# Side-chain chemistry of a minibinder against a Smg homolog

An exposed hydrophobic surface bordered by acidic residues poses two chemical problems at once: a binder has to cover the nonpolar part while presenting something compatible to the charges around it. The target here, the Protein Smg homolog from Gammaproteobacteria, has such a site, and the binder is a helical miniprotein of 78 residues. All structures and effects described are model predictions, with no experimental test behind them.

Target sequence (possibly a single domain): MYTVEEYRKIDTAGQGFLMFLEQINVLDATTREMVIDRVMDLDAASISLEDLKWVVLMVLFNVPGKETAYAQMEDLIFDEVDGPLH

Starting binder sequence: MSVRQQILELFEAALEELEREAEEAKREGDPEEKERAREKLARMIFAFAHFAAETGDPEDADEAYDLADRAAEVLMSL

Computed backbone of the complex, before any changes:
């Protein structure tokens, strides 16, 4: 769980994205807090939604037992990008 | 340091952990641990390559491709 002060670095779009990921069980409370911790460690005023998705992916990669969540997140990211290249 | 560069540091940290996992699997000779490490390495190579393709900064792209090459070398060693 994070405070209003801690999540100010994550804009409204990012907050909505994290809520969405939790609603579809890609994140749970523990991994959501880990994502927030990683974002708070960044030396920046805020994070874009584009960059937030990479932080989520790497957090899930590093948590033992979250291989299914990682695959789901990968599908969300790469299906949108991995359309017809030509 | 940009946010993208700091994300690359997270990528490198993740690869370092996976390198330790791969070395442990090699040392123990455990086929299941080796296969799990191969699968994780393949996923990381794909993610690093994809990050490199989507970033707008050629220096960040080069670093991500270097991480992908590093992961590929470990994968080939298993």
């Amino acid at each position: 769980m994070y405070t209003v002060e801690e999540y100010r670095k994550i804009d409204t779009a990012g907050q909505g994205f994290l809520m969405f990921l939790e609603q579809i069980n890609v994140l749970d409370a523990t991994t959501r807090e880990m994502v927030i911790d990683r974002v708070m460690d960044l030396d920046a005023a805020s994070i874009s939604l584009e960059d937030l998705k990479w932080v989520v992916l790497m957090v899930l990669f590093n948590v033992p037992g979250k291989e299914t969540a990682y695959a789901q997140m990968e599908d969300l990211i790469f299906d949108e990008v991995d359309g017809p290249l030509h | 340091m940009s946010v993208r560069q700091q994300i690359l540091e997270l990528f490198e940290a993740a690869l370092e952990e996976l390198e330790r996992e791969a070395e442990e699997a090699k040392r123990e000779g455990d086929p299941e641990e080796k296969e799990r490490a191969r699968e994780k390495l393949a996923r990381m190579i794909f993610a690093f390559a994809h990050f490199a393709a989507e970033t707008g900064d050629p220096e960040d792209a080069d670093e991500a491709y270097d991480l992908a090459d590093r992961a590929a070398e470990v994968l080939m060693s298993l």

All mutations are in the binder. Each mutant is built on the current lead, initially the starting design, and compared with it. Because mutations come in pairs, attributing an effect to either one is an inference.

## Helix 1 and the central face of the target

The first mutant changes arginine 4 to glutamate and leucine 10 to tyrosine, and predicted affinity is essentially unchanged. A salt bridge to target Asp51 gives way to a like-charge approach, while Tyr10 reaches target Arg38, Met58 and Val59, where leucine only grazed Arg38. The added packing may offset the repulsion. The starting design is retained.

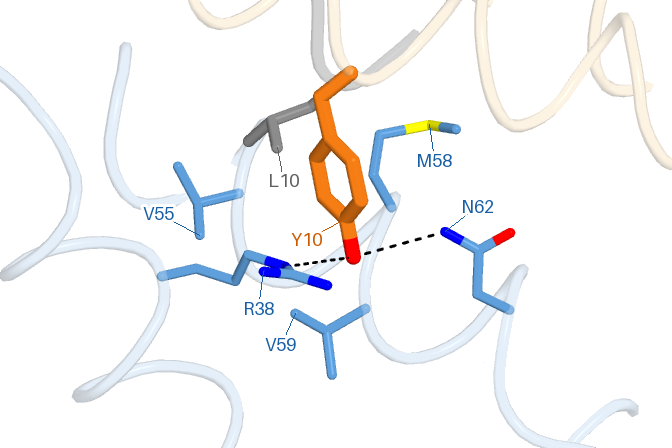
Leucine 10 to tyrosine near target Arg38, Met58 and Val59, with the old side chain gray, the new one orange and target residues blue. Only one of the repeated predictions is pictured each time, with dashes for its possible hydrogen bonds; the text counts only contacts that most of the models share.

Phenylalanine 11 to threonine with histidine 50 to leucine is predicted to be harmful. Phe11 lies against target Trp54 and Met58, whereas the smaller threonine reaches only Met58. Leu50 keeps target Phe78 and adds Trp54, but this apparently cannot replace the lost ring.

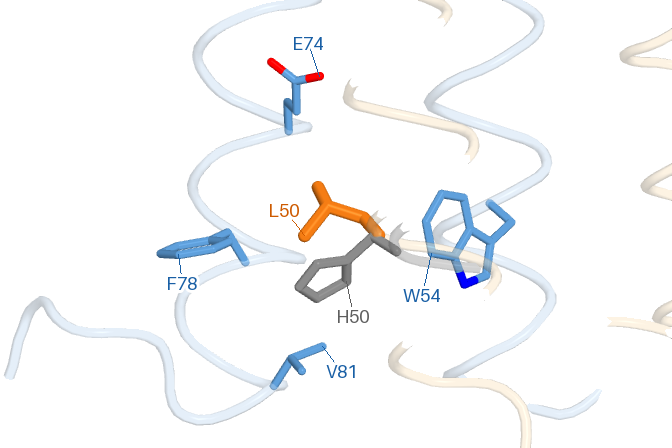
Histidine 50 to leucine, with target Trp54 and Phe78.

With phenylalanine 11 to histidine and alanine 47 to methionine, predicted affinity is lower. His11 keeps target Trp54 and Met58 and hydrogen-bonds to the Trp54 backbone, and Met47 on helix 2 also meets Trp54. A polar ring may suit this hydrophobic spot poorly, although crowding by methionine is also possible.

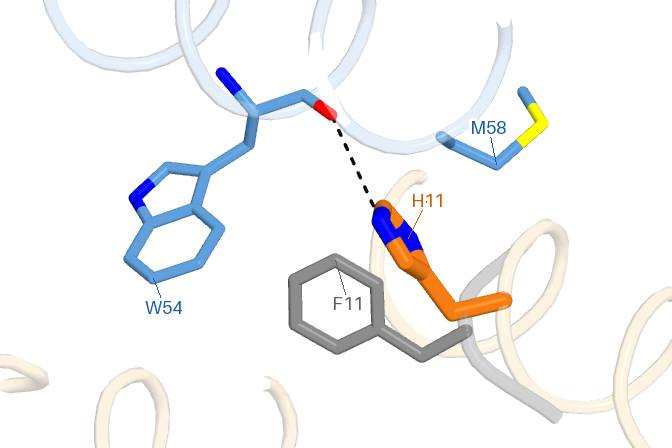
Phenylalanine 11 to histidine, with target Trp54 and Met58.

Arginine 4 to tyrosine and leucine 10 to asparagine together lower predicted affinity. Tyr4 forms no salt bridge and only skims target Asp51, and Asn10 sets a polar amide against target Met58. The first mutant also lost the bridge, without net cost, so the poor match at position 10 is a plausible cause.

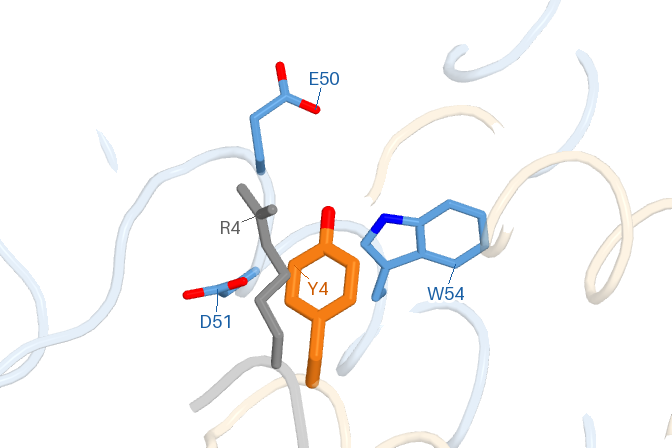
Arginine 4 to tyrosine, with target Glu50, Asp51 and Trp54.

Changing isoleucine 7 to phenylalanine and leucine 18 to isoleucine is predicted to be harmful. In the current lead, Ile7 nestles among target Asp51, Trp54 and Val55, and Leu18 touches target Phe61. The mutant cannot be placed reliably on the target, so its contacts offer no explanation.

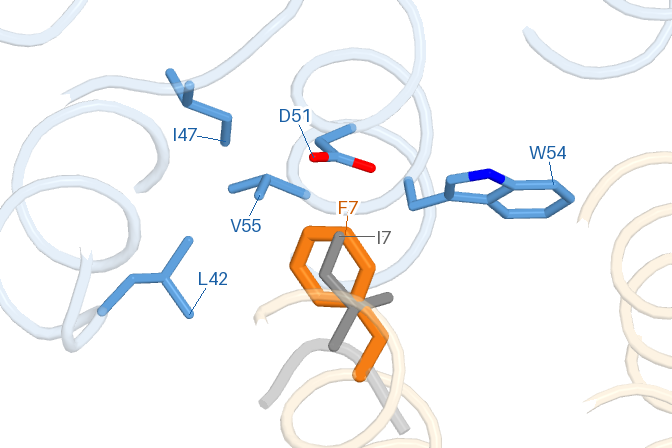
Isoleucine 7 to phenylalanine, with target Asp51, Trp54 and Val55.

Predicted affinity is higher with leucine 10 to methionine and alanine 14 to serine. Both original residues made only glancing contact. Flexible, nonpolar Met10 now lies against target Leu42 and Met58, while Ser14 meets target Phe61 and hydrogen-bonds to Asn62. Each seems to suit its surroundings, and this mutant becomes the current lead.

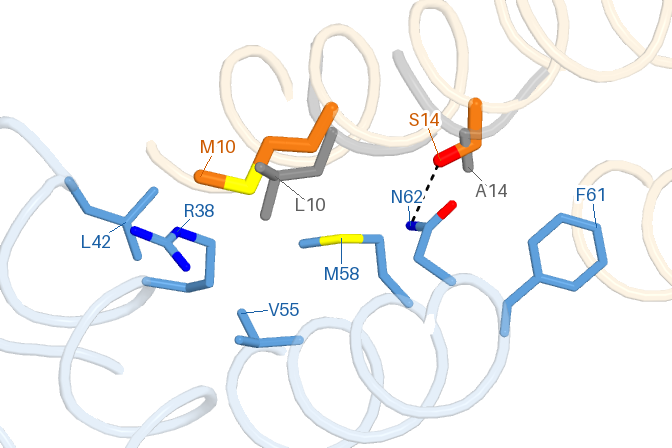
Leucine 10 to methionine and alanine 14 to serine, with target Leu42, Met58, Phe61 and Asn62.

## The target loop and the Phe61 region

Glutamine 6 to methionine with arginine 43 to lysine gives lower predicted affinity. Gln6 rests on the target loop at Leu42 and Asp43 and hydrogen-bonds to the Asp43 backbone. Methionine cannot make that bond and lies against target Arg38 and Leu42 instead. Lys43 keeps arginine's contact with target Tyr70, so position 6 is the likelier cause.

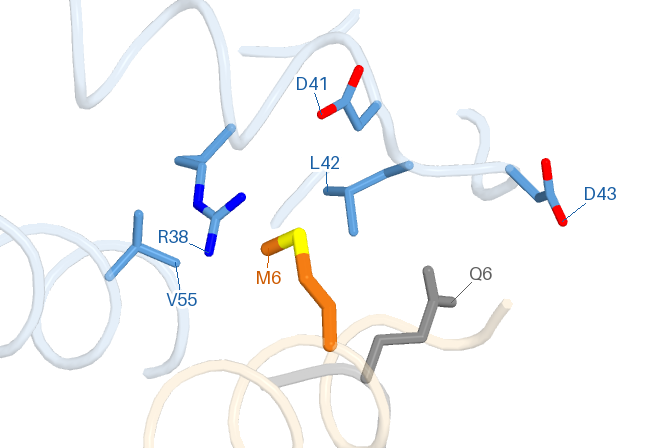
Glutamine 6 to methionine, with target Arg38, Leu42 and Asp43.

The pairing of glutamine 6 to serine and phenylalanine 51 to serine is predicted to be harmful. Ser6, though polar, appears too short for the backbone hydrogen bond and scarcely reaches target Leu42. On helix 2, Ser51 still touches target Trp54 but offers much less nonpolar surface than a ring.

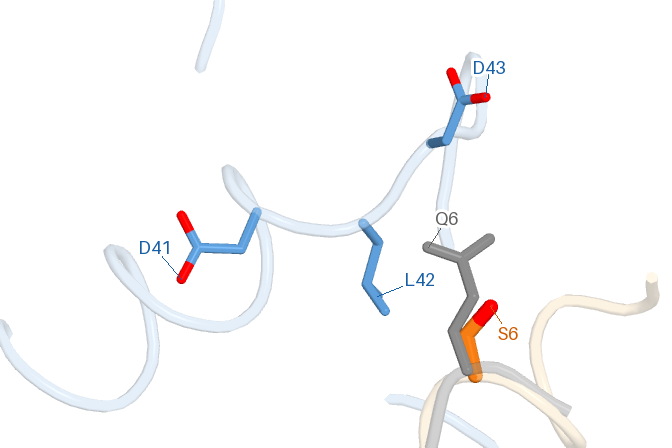
Glutamine 6 to serine, with target Leu42 and Asp43.

Serine 14 to glutamine with lysine 40 to valine is predicted to be harmless. Gln14 trades target Phe61 and the hydrogen bond to Asn62 for contact with Met58, while Val40 keeps Phe61 and adds Asn62. Binder Arg43 also gains a hydrogen bond to the Phe61 backbone. Losses and gains may cancel, and the current lead stays.

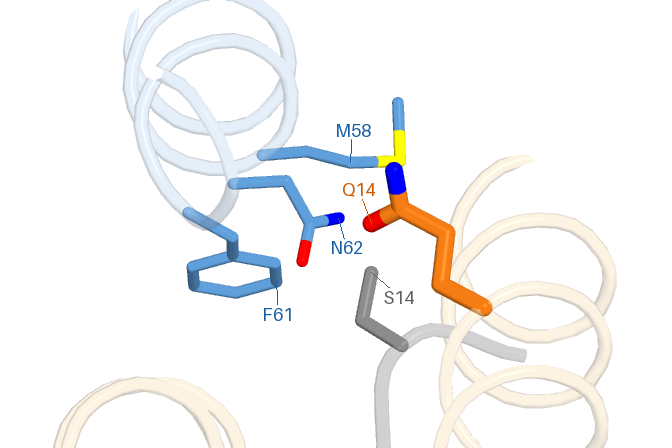
Serine 14 to glutamine, with target Met58, Phe61 and Asn62.

## Helix 2 across the target surface

Methionine 44 to leucine together with phenylalanine 46 to arginine is predicted to be helpful. Leu44 preserves the contact with target Phe61. Phe46 lay against target Glu74 and Phe78, whereas Arg46 forms a salt bridge with Glu74, probably a better use of an acidic neighbor. Binder Arg43 also extends to target Phe61 and Glu67. This mutant is now the current lead.

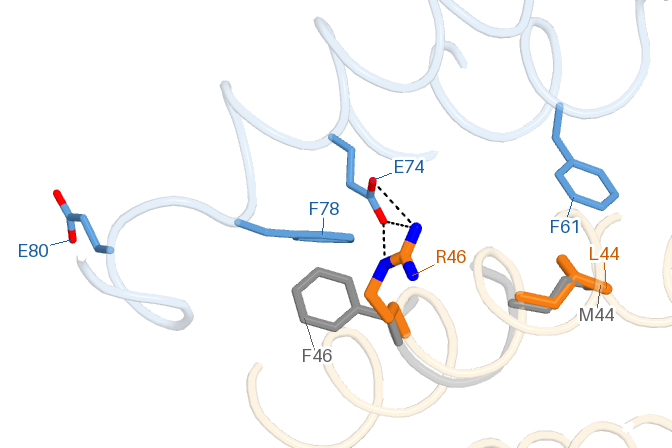
Methionine 44 to leucine and phenylalanine 46 to arginine, with target Phe61, Glu74 and Phe78.

Predicted affinity is lower for leucine 44 to alanine with phenylalanine 51 to tyrosine. The positions keep their respective target partners, Phe61 and Trp54, but binder Ile7, Phe11 and Lys40 lose target Val55, Leu57 and Phe61, respectively. Alanine may underfill its space, or the tyrosine hydroxyl may disturb the fit.

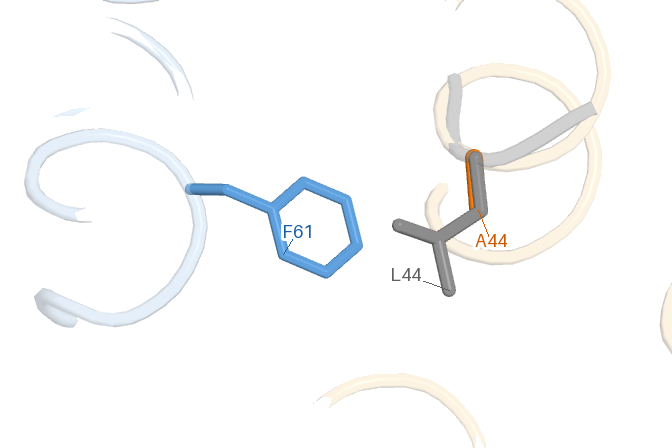
Leucine 44 to alanine, with target Phe61.

Arginine 46 to glutamate with phenylalanine 51 to valine also lowers predicted affinity. Glu46 touches target Phe78 but replaces the salt bridge to Glu74 with a probable repulsion, and Val51 presents less surface to target Trp54. Either could account for the loss.

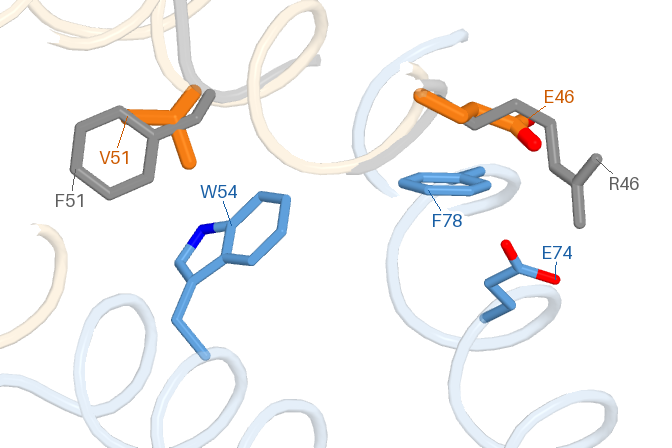
Arginine 46 to glutamate and phenylalanine 51 to valine, with target Trp54, Glu74 and Phe78.

## Around target Glu50 and Asp51

With glutamine 6 to valine and isoleucine 7 to lysine, predicted affinity is far lower. Val6 keeps target Leu42 but loses the bond to the Asp43 backbone. Lys7 forms a salt bridge with target Asp51, while binder Arg4 loses its own, and isoleucine's packing against target Trp54 and Val55 disappears. An ion pair seems a poor exchange for that hydrophobic fit.

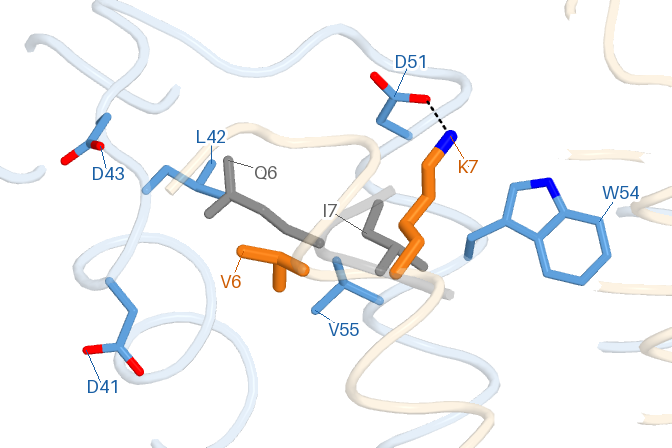
Glutamine 6 to valine and isoleucine 7 to lysine, with target Leu42, Asp43, Asp51, Trp54 and Val55.

Arginine 4 to proline with glutamate 54 to arginine raises predicted affinity. Pro4 gives up the salt bridge to target Asp51. Binder Glu54, however, sat beside the like-charged target Glu50, and Arg54 forms salt bridges with target Glu50 and Glu80, hydrogen-bonds to the Ile77 backbone and lies along Ile77 and Val81. The charge reversal probably drives the gain, though it is not tested alone. Both mutations enter the current lead.

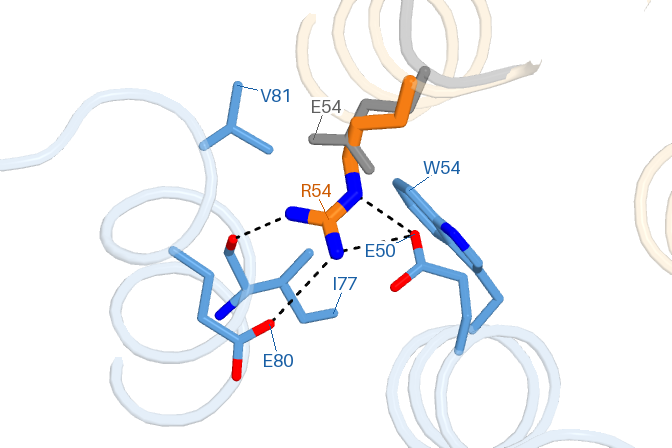
Glutamate 54 to arginine, with target Glu50, Ile77, Glu80 and Val81.

## The aromatic patch and the binder periphery

Glutamate 39 to glycine with histidine 50 to valine is predicted to be harmless and is not carried forward. Position 39 makes no persistent target contact in either form. Val50 keeps target Phe78 and adds Trp54, as leucine did. This tolerance suggests that the earlier loss alongside Leu50 came mainly from removing binder Phe11.

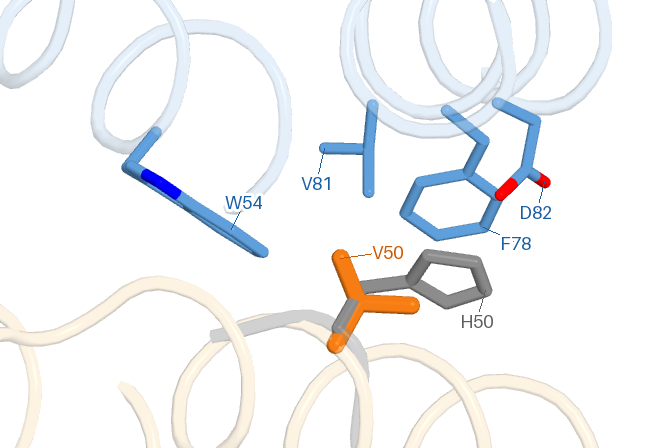
Histidine 50 to valine, with target Trp54 and Phe78.

Predicted affinity holds steady with arginine 43 to lysine and leucine 75 to lysine, so the current lead remains. Lys43 retains target Phe61 and Tyr70 but not Glu67, suggesting that either long basic side chain can lie across these rings. Position 75, on helix 3, stays clear of the target.

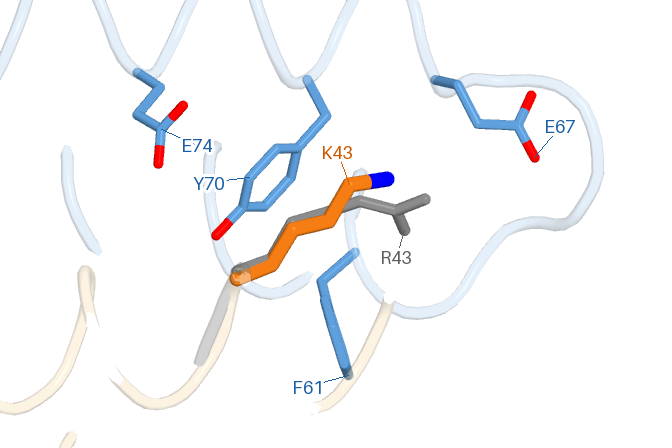
Arginine 43 to lysine, with target Phe61, Glu67 and Tyr70.

Arginine 43 to lysine with aspartate 62 to arginine is likewise predicted to be neutral and is not adopted. Lys43 behaves as before. Position 62 on helix 3 has no lasting target contact, so added positive charge seems to achieve little without a nearby partner.

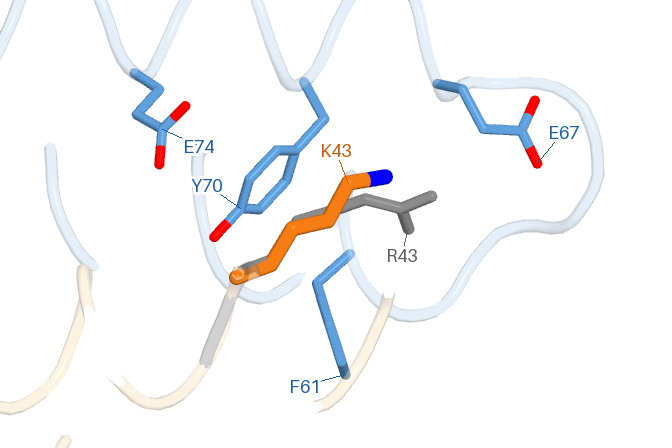
Arginine 43 to lysine, beside target Phe61, Glu67 and Tyr70.

Phenylalanine 11 to lysine with phenylalanine 51 to valine is predicted to be very harmful. Lys11 keeps target Trp54 but loses Leu57 and Met58, Val51 offers Trp54 a smaller surface, and binder Ile7 loses that residue too. Removing both rings and putting a charge in the hydrophobic center probably explains the size of the drop.

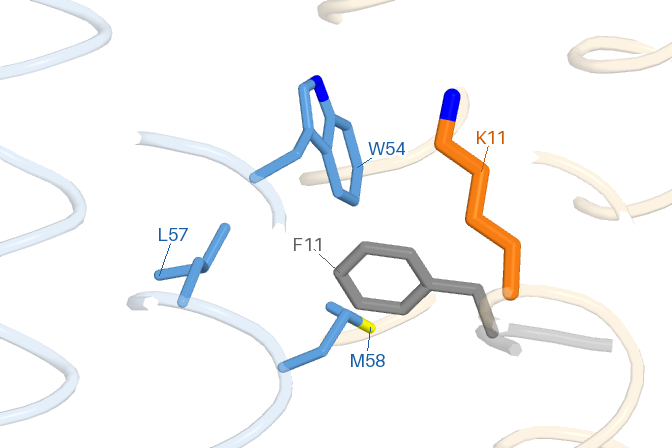
Phenylalanine 11 to lysine, with target Trp54, Leu57 and Met58.

Arginine 43 to lysine with glutamate 73 to arginine leaves predicted affinity about the same, and the current lead is kept. Lys43 again covers target Phe61 and Tyr70, while position 73 on helix 3 makes no stable contact. The repeated tolerance of Lys43 supports attributing the earlier loss alongside Met6 to the removal of binder Gln6.

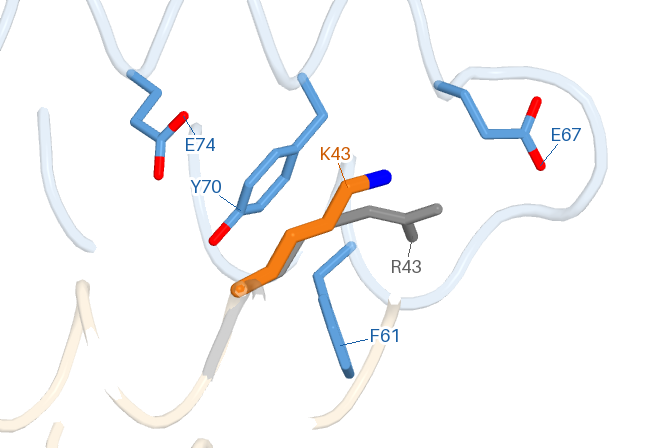
Arginine 43 to lysine, near target Phe61, Glu67 and Tyr70.

## What the site asks of a binder

The best design overall carries Pro4, Met10, Ser14, Leu44, Arg46 and Arg54. Its predicted affinity is far higher than that of the starting design, and its interface is modelled with confidence.

Final binder sequence: MSVPQQILEMFEASLEELEREAEEAKREGDPEEKERAREKLARLIRAFAHFAARTGDPEDADEAYDLADRAAEVLMSL

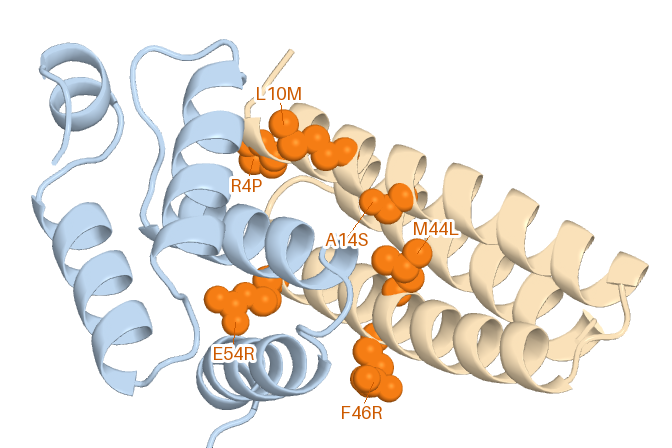
The final complex, with the target pale blue, the binder pale orange and side chains that differ from the start as orange spheres.

The predictions favor a hydrophobic center, with binder Ile7, Phe11 and Phe51 gathered around target Trp54 and Met10 against target Leu42 and Met58. Every mutant that replaces Ile7, Phe11 or Phe51 has lower predicted affinity, although each also carries another mutation. Target Phe61 is well served by a medium-sized nonpolar residue such as binder Leu44.

At the rim, the predictions favor polar groups with specific partners: binder Gln6 for the backbone of target Asp43, Arg46 for target Glu74, and Arg54 for target Glu50 and Glu80. Binder Ser14 pairs with target Asn62, though that bond appears replaceable. Position 43 accepts arginine or lysine, position 50 accepts histidine or valine, and the salt bridge from position 4 appears dispensable.

The predictions argue against shrinking the central side chains or making them polar or charged, against giving up the Gln6 hydrogen bond, and against acidic residues at positions 46 and 54. Positive charge appears useful on the rim, where it directly meets a target carboxylate, and brings no evident gain on helix 3.